A minibinder for a rhodanese domain from Alexandrium

An arginine stands near the start of a helix in the target, just past a valine and two glycines, with a group of glutamates nearby. This site belongs to a rhodanese domain-containing protein from Alexandrium, and the sequence shown may be a single domain of it. The binder is a 70-residue miniprotein with two helices. All structures and binding outcomes here are predictions from a model, and none has been measured in an experiment.

Target sequence: MVAFQESVKWDDGFEGLFGKEGLVLLDVRNPGEVEEKPHDDSVNVPCKMGDDPSEVMKAAIDDGKIPSDVNAPIIVFCAVGGRSARAVEALRGLGYKQVMNGGGADGVKKAKAAQP

Starting binder sequence: MSRRDRERLRAIREILKKMEKTTRKIERLRRRLRRAVRRGASFKRIRRIAETIVDSFDDLVFLAGLILAQ

The two are predicted to dock like this:
Amino acid sequence: MVAFQESVKWDDGFEGLFGKEGLVLLDVRNPGEVEEKPHDDSVNVPCKMGDDPSEVMKAAIDDGKIPSDVNAPIIVFCAVGGRSARAVEALRGLGYKQVMNGGGADGVKKAKAAQP
Amino acid sequence: MSRRDRERLRAIREILKKMEKTTRKIERLRRRLRRAVRRGASFKRIRRIAETIVDSFDDLVFLAGLILAQ
């Protein structure tokens, strides 16, 4: 019997990446979601459940939307954290060392506003 | 009830809040899609609205899975 297993939990301590030089806020929501509810200072790279997240991340790296430096700090988010969990796993598989799942856009916005 | 049980219920209540918000978003999008079809919007616009609806249902599946993980 296949147990029902969903996406990886939010990464504890993703807030620690705020303040790091070169931090990228990576929004993997679709463009319609961004138009309805923008997220300032983020880069939008849509990554749907039907996409291959590794291919989407590779293309974004090649386009310069995501830094090619695997040490770049990146917080990935979407609407509720599911799509972003898949994107984080893909980036980690590509060698990225400081990539964390921030969960939902509202939570990331709130966490950013709480920074000194 | 144990401290762990109280924490689990608190987490479930927060997940339910997100599910409710997502459900309202889907209903809003469904009405928007109906209006777009009625007005003869381009298939590109109709497809974009439908894709957002699909993404929102995927969000509900994810959130329901989080409840099962509690």
């Amino acid at each position: 019997m296949v147990a029902f297993q969903e996406s990886v939990k939010w990464d504890d301590g993703f807030e620690g990446l705020f303040g790091k030089e070169g931090l990228v806020l990576l929004d993997v929501r679709n463009p319609g979601e961004v138009e309805e509810k923008p997220h300032d200072d983020s880069v939008n790279v849509p990554c749907k459940m039907g996409d291959d997240p590794s291919e989407v991340m590779k293309a974004a790296i090649d386009d310069g939307k995501i830094p090619s430096d695997v040490n770049a700090p990146i917080i990935v988010f979407c609407a509720v954290g599911g799509r972003s969990a898949r994107a984080v796993e893909a980036l980690r598989g590509l060698g990225y060392k400081q990539v964390m799942n921030g969960g939902g856009a509202d939570g990331v916005k709130k966490a950013k506003a709480a920074q000194p | 009830m144990s401290r762990r049980d109280r924490e689990r219920l608190r987490a479930i209540r927060e997940i339910l809040k997100k599910m409710e918000k997502t459900t309202r978003k889907i209903e809003r999008l469904r009405r928007r899609l109906r209006r777009a079809v009625r007005r003869g919007a381009s298939f590109k616009r109709i497809r974009r609205i439908a894709e957002t609806i699909v993404d929102s249902f995927d969000d509900l599946v994810f959130l329901a899975g989080l409840i099962l993980a509690q």

Each variant is made from the reference, meaning the best design so far, and is compared with it. Substitutions are always in the binder, and the starting design is the first reference.

1. What happens with isoleucine in place of Lys25 in the first helix and histidine in place of Leu63 in the second? The variant ranks far worse. In the reference, Lys25 forms a salt bridge with target Glu33, and Leu63 rests against target Val80. The variant has no reliably predicted position on the target. Losing the charge pair or putting a polar ring beside the valine could each be responsible.

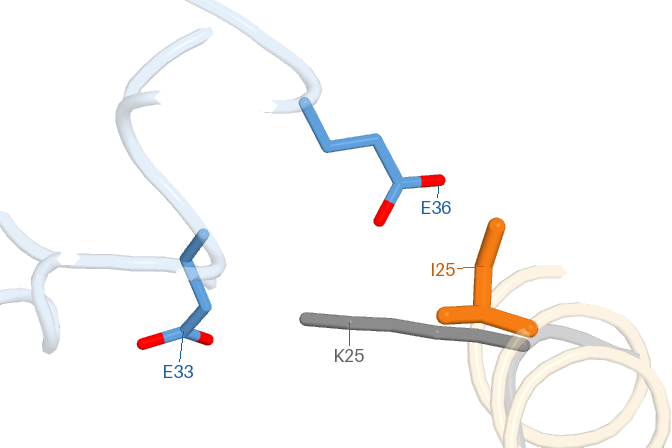
Isoleucine in place of Lys25, overlaid on the reference pose, with the old side chain gray, the new one orange and target Glu33 and Glu36 blue. Throughout, dashed lines are the polar contacts of just the one model drawn; the description keeps to bonds found in a majority of the models.

2. How does phenylalanine in place of Asp55, midway along the second helix, fare? It is disfavored by the calculation. Asp55 hydrogen bonds to target Asn30 and forms a salt bridge with target Arg83, although it lies near the like charge of target Glu33. Phenylalanine trades these interactions for packing against target Asn30 and Lys48. A bulky ring seems a poor match for this polar spot.

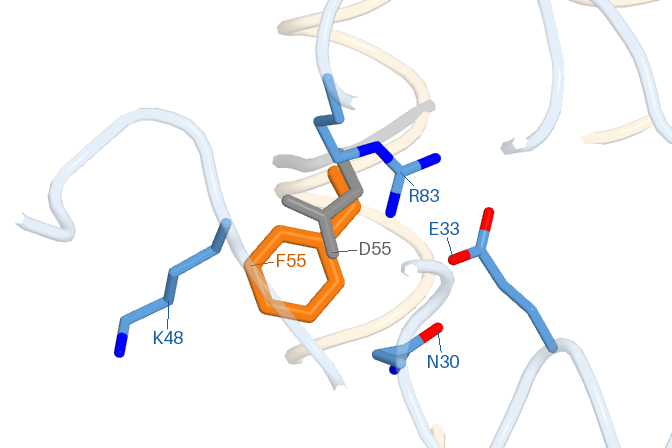
Phenylalanine in place of Asp55, with target Asn30, Glu33, Lys48 and Arg83.

3. What does alanine in place of Asp59, one turn further along, do? It ranks far worse. Asp59 also sits near target Glu33, but it lies against target Val80 and pairs with target Arg83. With alanine, the model cannot place the binder with confidence. Since nothing else changes, the carboxylate appears to be worth much more than any repulsion from the glutamate costs.

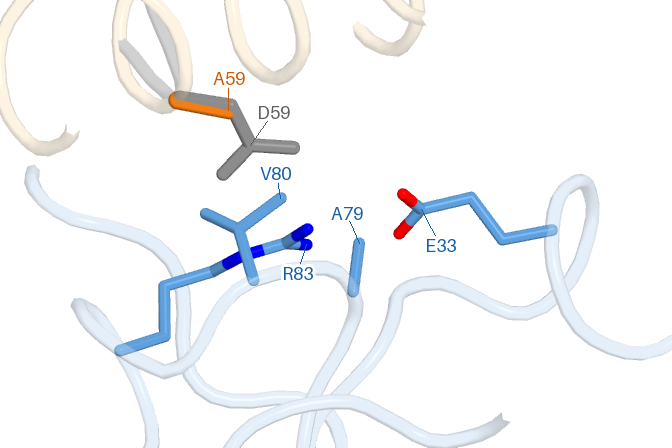
Alanine in place of Asp59, overlaid on the reference pose, with target Glu33, Val80 and Arg83.

4. What follows from tyrosine in place of Arg48 and glutamate in place of Asp59, both in the second helix? The calculation strongly disfavors the pair, and no dependable pose emerges. Tyrosine cannot reproduce the salt bridge from Arg48 to target Glu35. Glutamate keeps the charge that pairs with target Arg83 but carries it one carbon further out, which may spoil the fit beside target Val80. The two effects cannot be separated here.

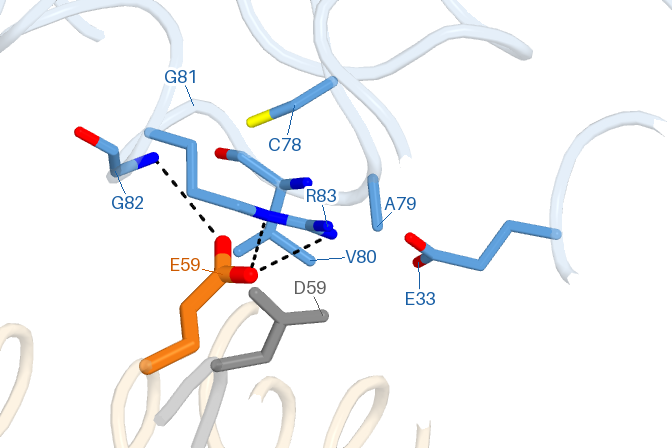
Glutamate in place of Asp59, with target Glu33 and the stretch from Cys78 to Arg83.

5. How does the design respond to lysine in place of Asp55 and alanine in place of Phe62? It ranks far below the reference, and its placement becomes uncertain. Phe62, late in the second helix, normally covers target Val80, Gly81 and Gly82. Glycines leave the backbone open to a flat ring, and alanine is too small to cover that surface. Lysine would also bring a positive charge toward target Arg83, so both substitutions are plausible causes.

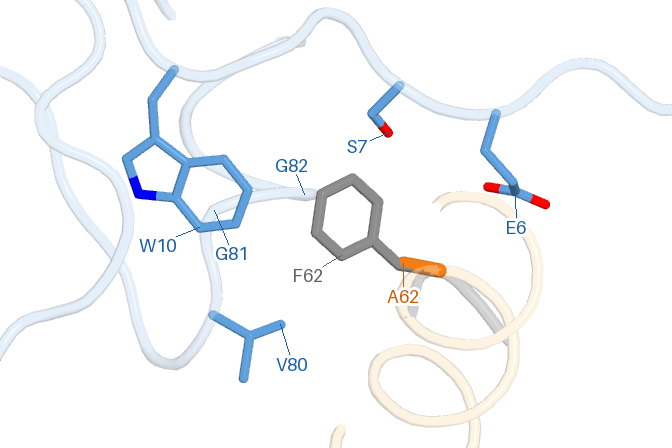
Alanine in place of Phe62, overlaid on the reference pose, with target Trp10, Val80, Gly81 and Gly82.

6. What about leucine in place of Glu51 with methionine in place of Leu63, both in the second helix? This variant is heavily disfavored. In the reference, Glu51 only grazes target Asn30 and Lys48, while Leu63 touches target Val80. The model finds no convincing arrangement for the variant. Removing an acid near the lysine, or putting a more flexible chain against the valine, may matter, but these modest contacts do not clearly explain so large a drop.

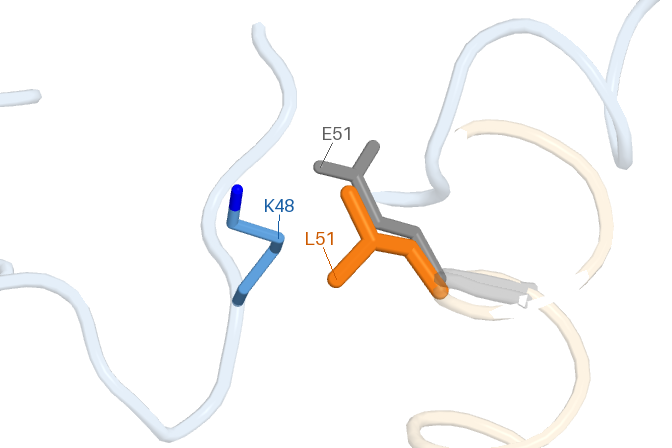
Leucine in place of Glu51, overlaid on the reference pose, with target Lys48.

7. Where does a variant with arginine in place of Lys21 and glutamate in place of Asp59 rank? It comes out far worse, although both charges are conserved. Lys21, in the first helix, pairs with target Asp106 near the like charge of target Lys37, and Asp59 pairs with target Arg83. The new complex is too uncertain for its contacts to be read. Glutamate at 59 is shared with variant 4, which casts suspicion on its length, though it is not tested alone.

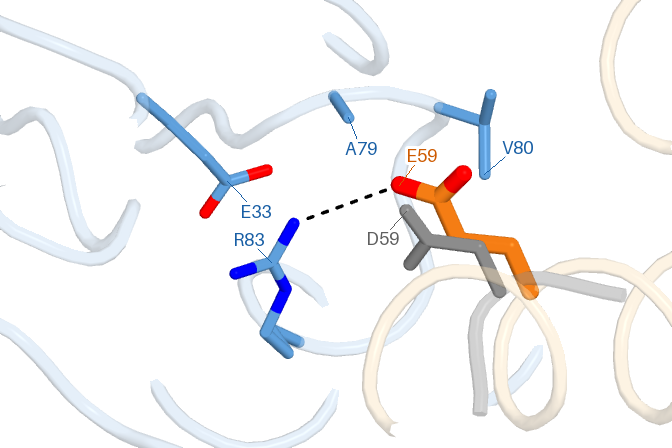
Glutamate in place of Asp59, with target Glu33, Ala79, Val80 and Arg83.

8. What is the effect of methionine in place of Leu68, near the end of the second helix? The ranking is essentially unchanged, and the reference stays. Neither side chain makes a lasting contact with the target, so exchanging one hydrophobic residue for another here probably leaves the interface alone.

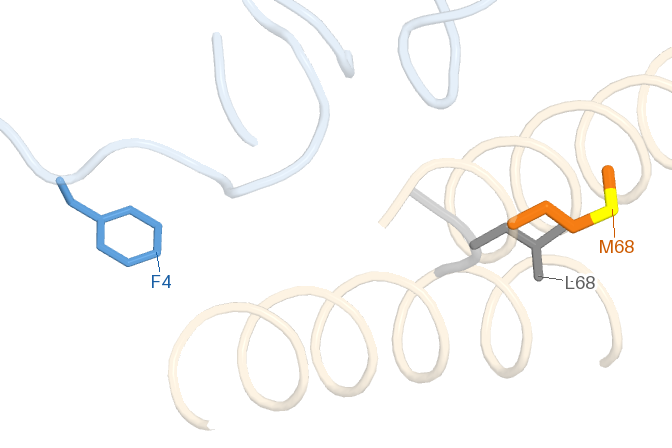
Methionine in place of Leu68, with target Phe4.

9. How does serine in place of Asp55 fare? It is favored by the calculation and becomes the new reference. Serine keeps the hydrogen bond to target Asn30, gives up the contact with target Arg83, and removes a negative charge near target Glu33. Nearby, binder Thr52 loses its hydrogen bond to Asn30 and settles against Glu33. Taken with variant 2, this suggests that a small hydrogen-bonding side chain matters more at 55 than a salt bridge does.

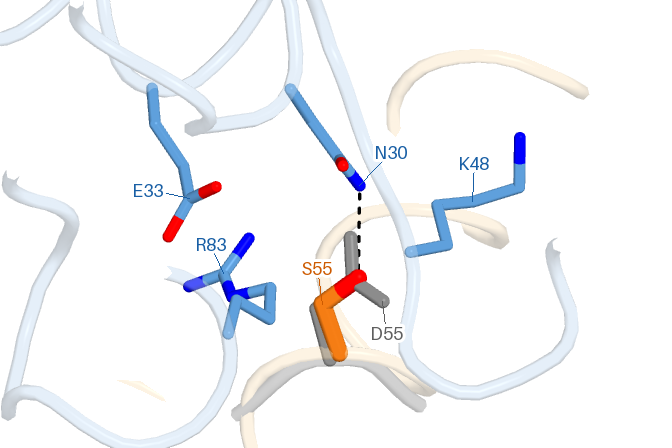
Serine in place of Asp55, with target Asn30, Glu33, Lys48 and Arg83.

10. What happens with lysine in place of Arg32 and leucine in place of Phe62? The variant ranks worse. Arg32, in the first helix, forms a salt bridge with target Glu36 that lysine does not maintain. Leucine still touches target Gly82 and reaches target Phe4 and Val8, but it leaves Val80 and Gly81. Uncovering that target loop is a plausible cost, though the lost salt bridge may contribute.

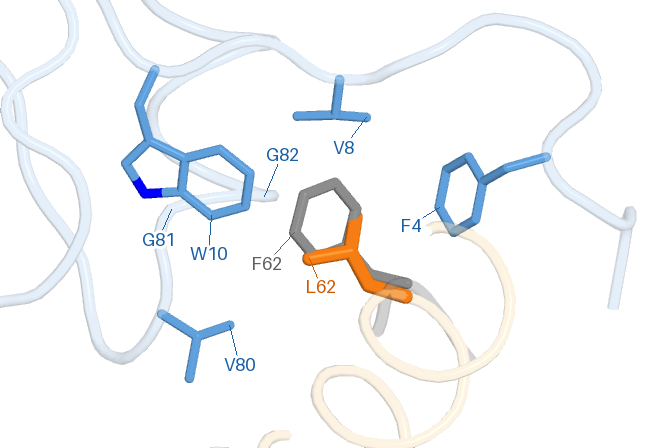
Leucine in place of Phe62, with target Phe4, Val8, Val80, Gly81 and Gly82.

11. What comes of lysine in place of Glu14 and glycine in place of Asp59? The calculation strongly disfavors them and yields no trustworthy pose. Glu14, in the first helix, has no stable target contact to lose. Glycine removes the side chain that meets target Val80 and Arg83, and it also tends to destabilize helices. Given the result with alanine alone, position 59 is the likelier cause.

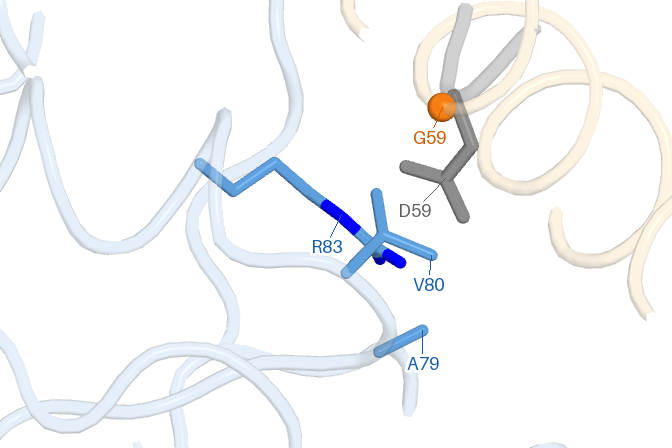
Glycine in place of Asp59, overlaid on the reference pose, with target Ala79, Val80 and Arg83.

12. How do lysine in place of Arg28 and methionine in place of Arg32, a turn apart in the first helix, compare with the reference? They rank about level with it and are not kept. Both arginines pair with target Glu36. Lysine preserves the salt bridge from 28, while methionine makes no regular contact. A positive charge at 28 may be enough for this glutamate, which also points toward leucine at 62 as the trouble in variant 10.

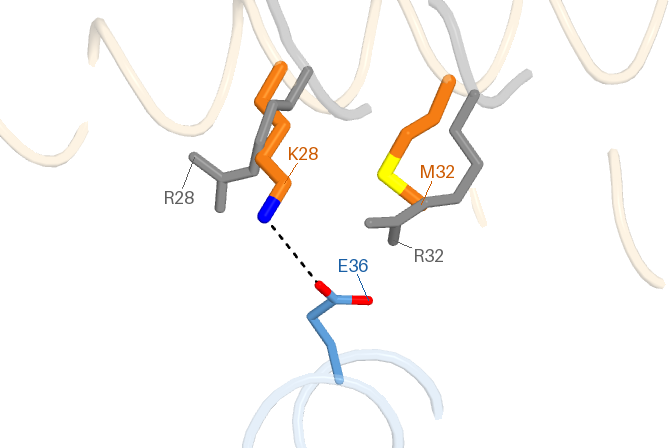
Lysine in place of Arg28 and methionine in place of Arg32, with target Glu36.

13. What do glutamine in place of Lys18 in the first helix and aspartate in place of Thr52 in the second do? Together they rank better, and both are carried forward. Lys18 has no settled contact, and glutamine only brushes target Val80. Thr52 rests on target Glu33, whereas aspartate hydrogen bonds to target Asn30 despite the nearby like charge of Glu33. A carboxylate is a good acceptor for the asparagine amide, so this bond may explain the gain, but neither substitution is tested alone.

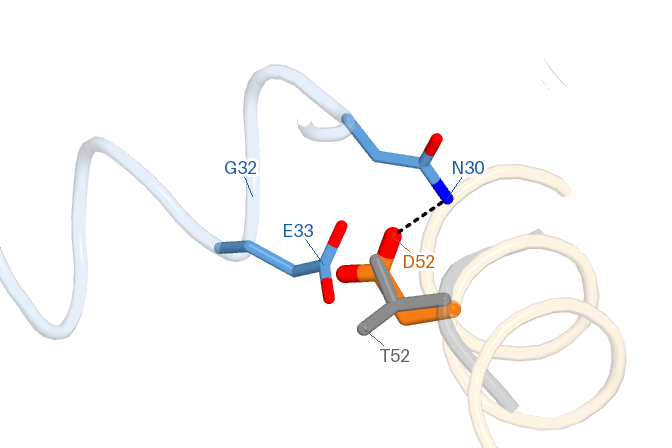
Aspartate in place of Thr52, with target Asn30, Gly32 and Glu33.

14. Where does glutamate in place of Asp5, early in the first helix, leave the design? It ranks about the same, so the reference stands. Neither acid engages the target. Elsewhere, the salt bridge between binder Arg48 and target Glu35 disappears, a hint that this pairing contributes little.

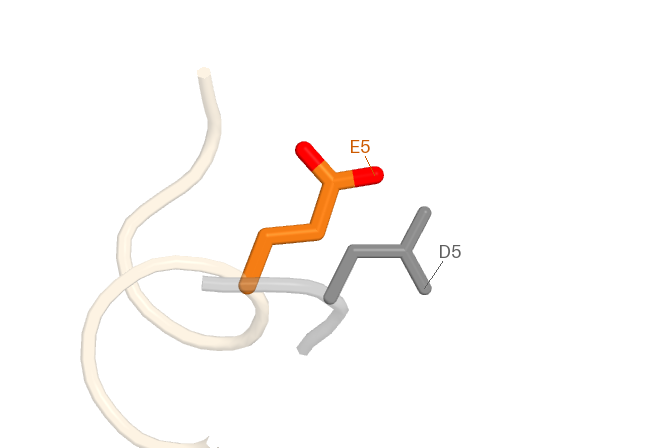
Glutamate in place of Asp5, with no target residue near enough to be drawn.

15. What results from methionine in place of Arg48 and aspartate in place of Glu51? The calculation favors this variant, and it becomes the reference. Methionine gives up the salt bridge with target Glu35 and lies against target Gly32, as binder Asp52 now does too. Aspartate at 51 retains the backbone hydrogen bond that Glu51 makes with target Asn30 and adds a salt bridge with target Lys48. The shorter acid may meet the lysine better, and methionine may suit the exposed glycine, but their separate contributions are unknown.

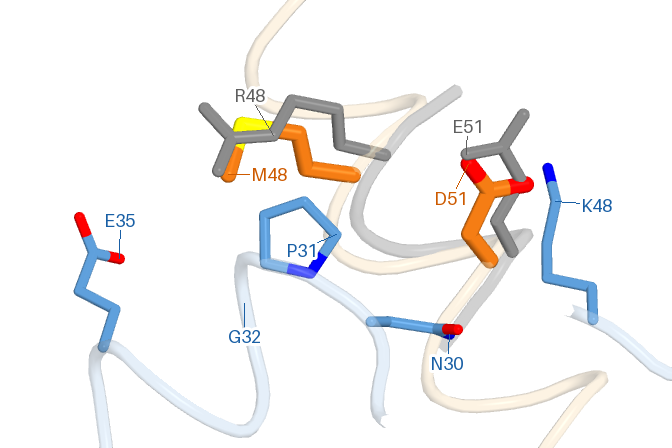
Methionine in place of Arg48 and aspartate in place of Glu51, with target Asn30, Gly32, Glu35 and Lys48.

16. How does the design respond to glutamate in place of Arg13 and tyrosine in place of Phe62? It ranks worse. Position 13, in the first helix, has no consistent target contact before or after. Tyrosine still covers target Val80, Gly81 and Gly82, but it loses the contact that Phe62 now makes with target Val8, and the binder shifts. Either the added hydroxyl or an indirect effect of the charge reversal could be behind this.

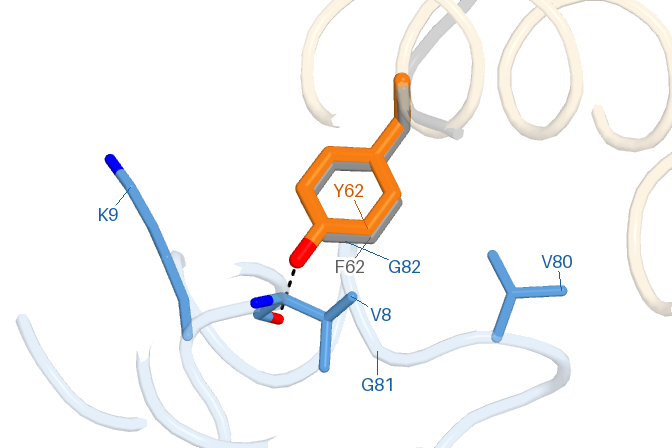
Tyrosine in place of Phe62, with target Val8, Lys9, Val80, Gly81 and Gly82.

17. What about glutamate in place of Ser55 with leucine in place of Gln70, at the tip of the chain? The pair is strongly disfavored. Position 70 has no regular target partner in either form. Glutamate loses the serine's hydrogen bond to target Asn30 and instead touches target Lys48, pairs with Arg83 and hydrogen bonds to the backbone of Met49. The binder moves, bringing its Leu66 onto target Val8, while Asp51 loses its backbone bond with Asn30 and Asp52 leaves target Gly32. The long side chain seems to win its contacts at the expense of its neighbors' fit.

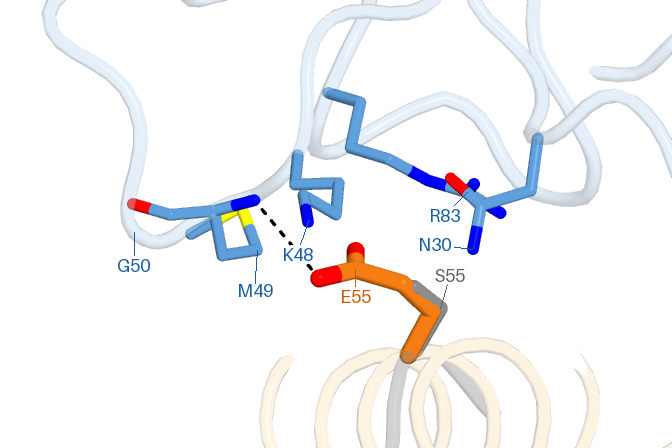
Glutamate in place of Ser55, with target Asn30, Lys48, Met49 and Arg83.

18. What happens with glutamate in place of Lys44 and tyrosine in place of Phe62? The ranking hardly moves, and neither is kept. Position 44, early in the second helix, holds no lasting contact either way. Tyrosine keeps the ring's packing against target Val8, Val80, Gly81 and Gly82 and adds a hydrogen bond to the Val8 backbone. Alongside variant 16, this suggests that tyrosine can be tolerated, depending on the accompanying substitution, but brings no evident advantage.

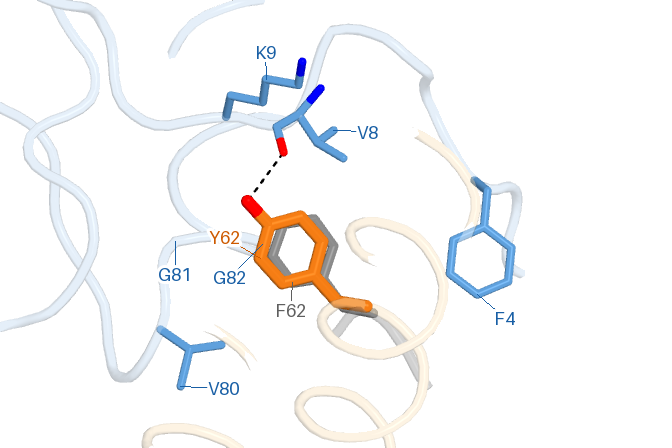
Tyrosine in place of Phe62, with target Phe4, Val8, Val80, Gly81 and Gly82.

The best design overall is variant 15, which ranks far better than the start and has a confidently predicted interface. It carries Gln18, Met48, Asp51, Asp52 and Ser55.

Final binder sequence: MSRRDRERLRAIREILKQMEKTTRKIERLRRRLRRAVRRGASFKRIRMIADDIVSSFDDLVFLAGLILAQ

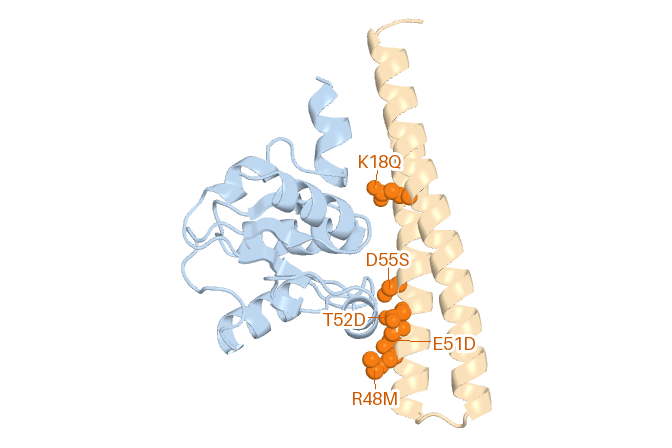
The whole final complex, with the target pale blue, the binder pale orange and the side chains that differ from the start as orange spheres.

Against this target, the predictions favor a binder helix that presents aspartate at 59 to target Arg83 and Val80, and an aromatic ring at 62 to target Val8 and the stretch from Val80 to Gly82. Phenylalanine is sufficient for that ring. Around target Asn30 they favor short polar side chains, most clearly serine at 55. Aspartate at 52, aspartate at 51 facing target Lys48, and methionine at 48 over target Gly32 are each supported as part of a pair of substitutions.

Around this center, the best design sets Leu63 against target Val80, Asp58 against target Met49, and Ile15 and Leu66 against target Lys9. Its positive side chains meet the target's acids: Lys21 with Asp106, Lys25 with Glu33, Arg28 and Arg32 with Glu36, and Arg45 with Glu35. None of these is tested alone, although the pairing from 32 appears dispensable.

The calculations argue against replacing Asp59, since every variant that does so ranks far worse, even with glutamate. They also disfavor the variants with long or bulky side chains at 55, those without a ring at 62, and those that replace Leu63, though most of that evidence comes from paired substitutions. Conservative exchanges away from the interface, as at 5 and 68, bring no predicted gain.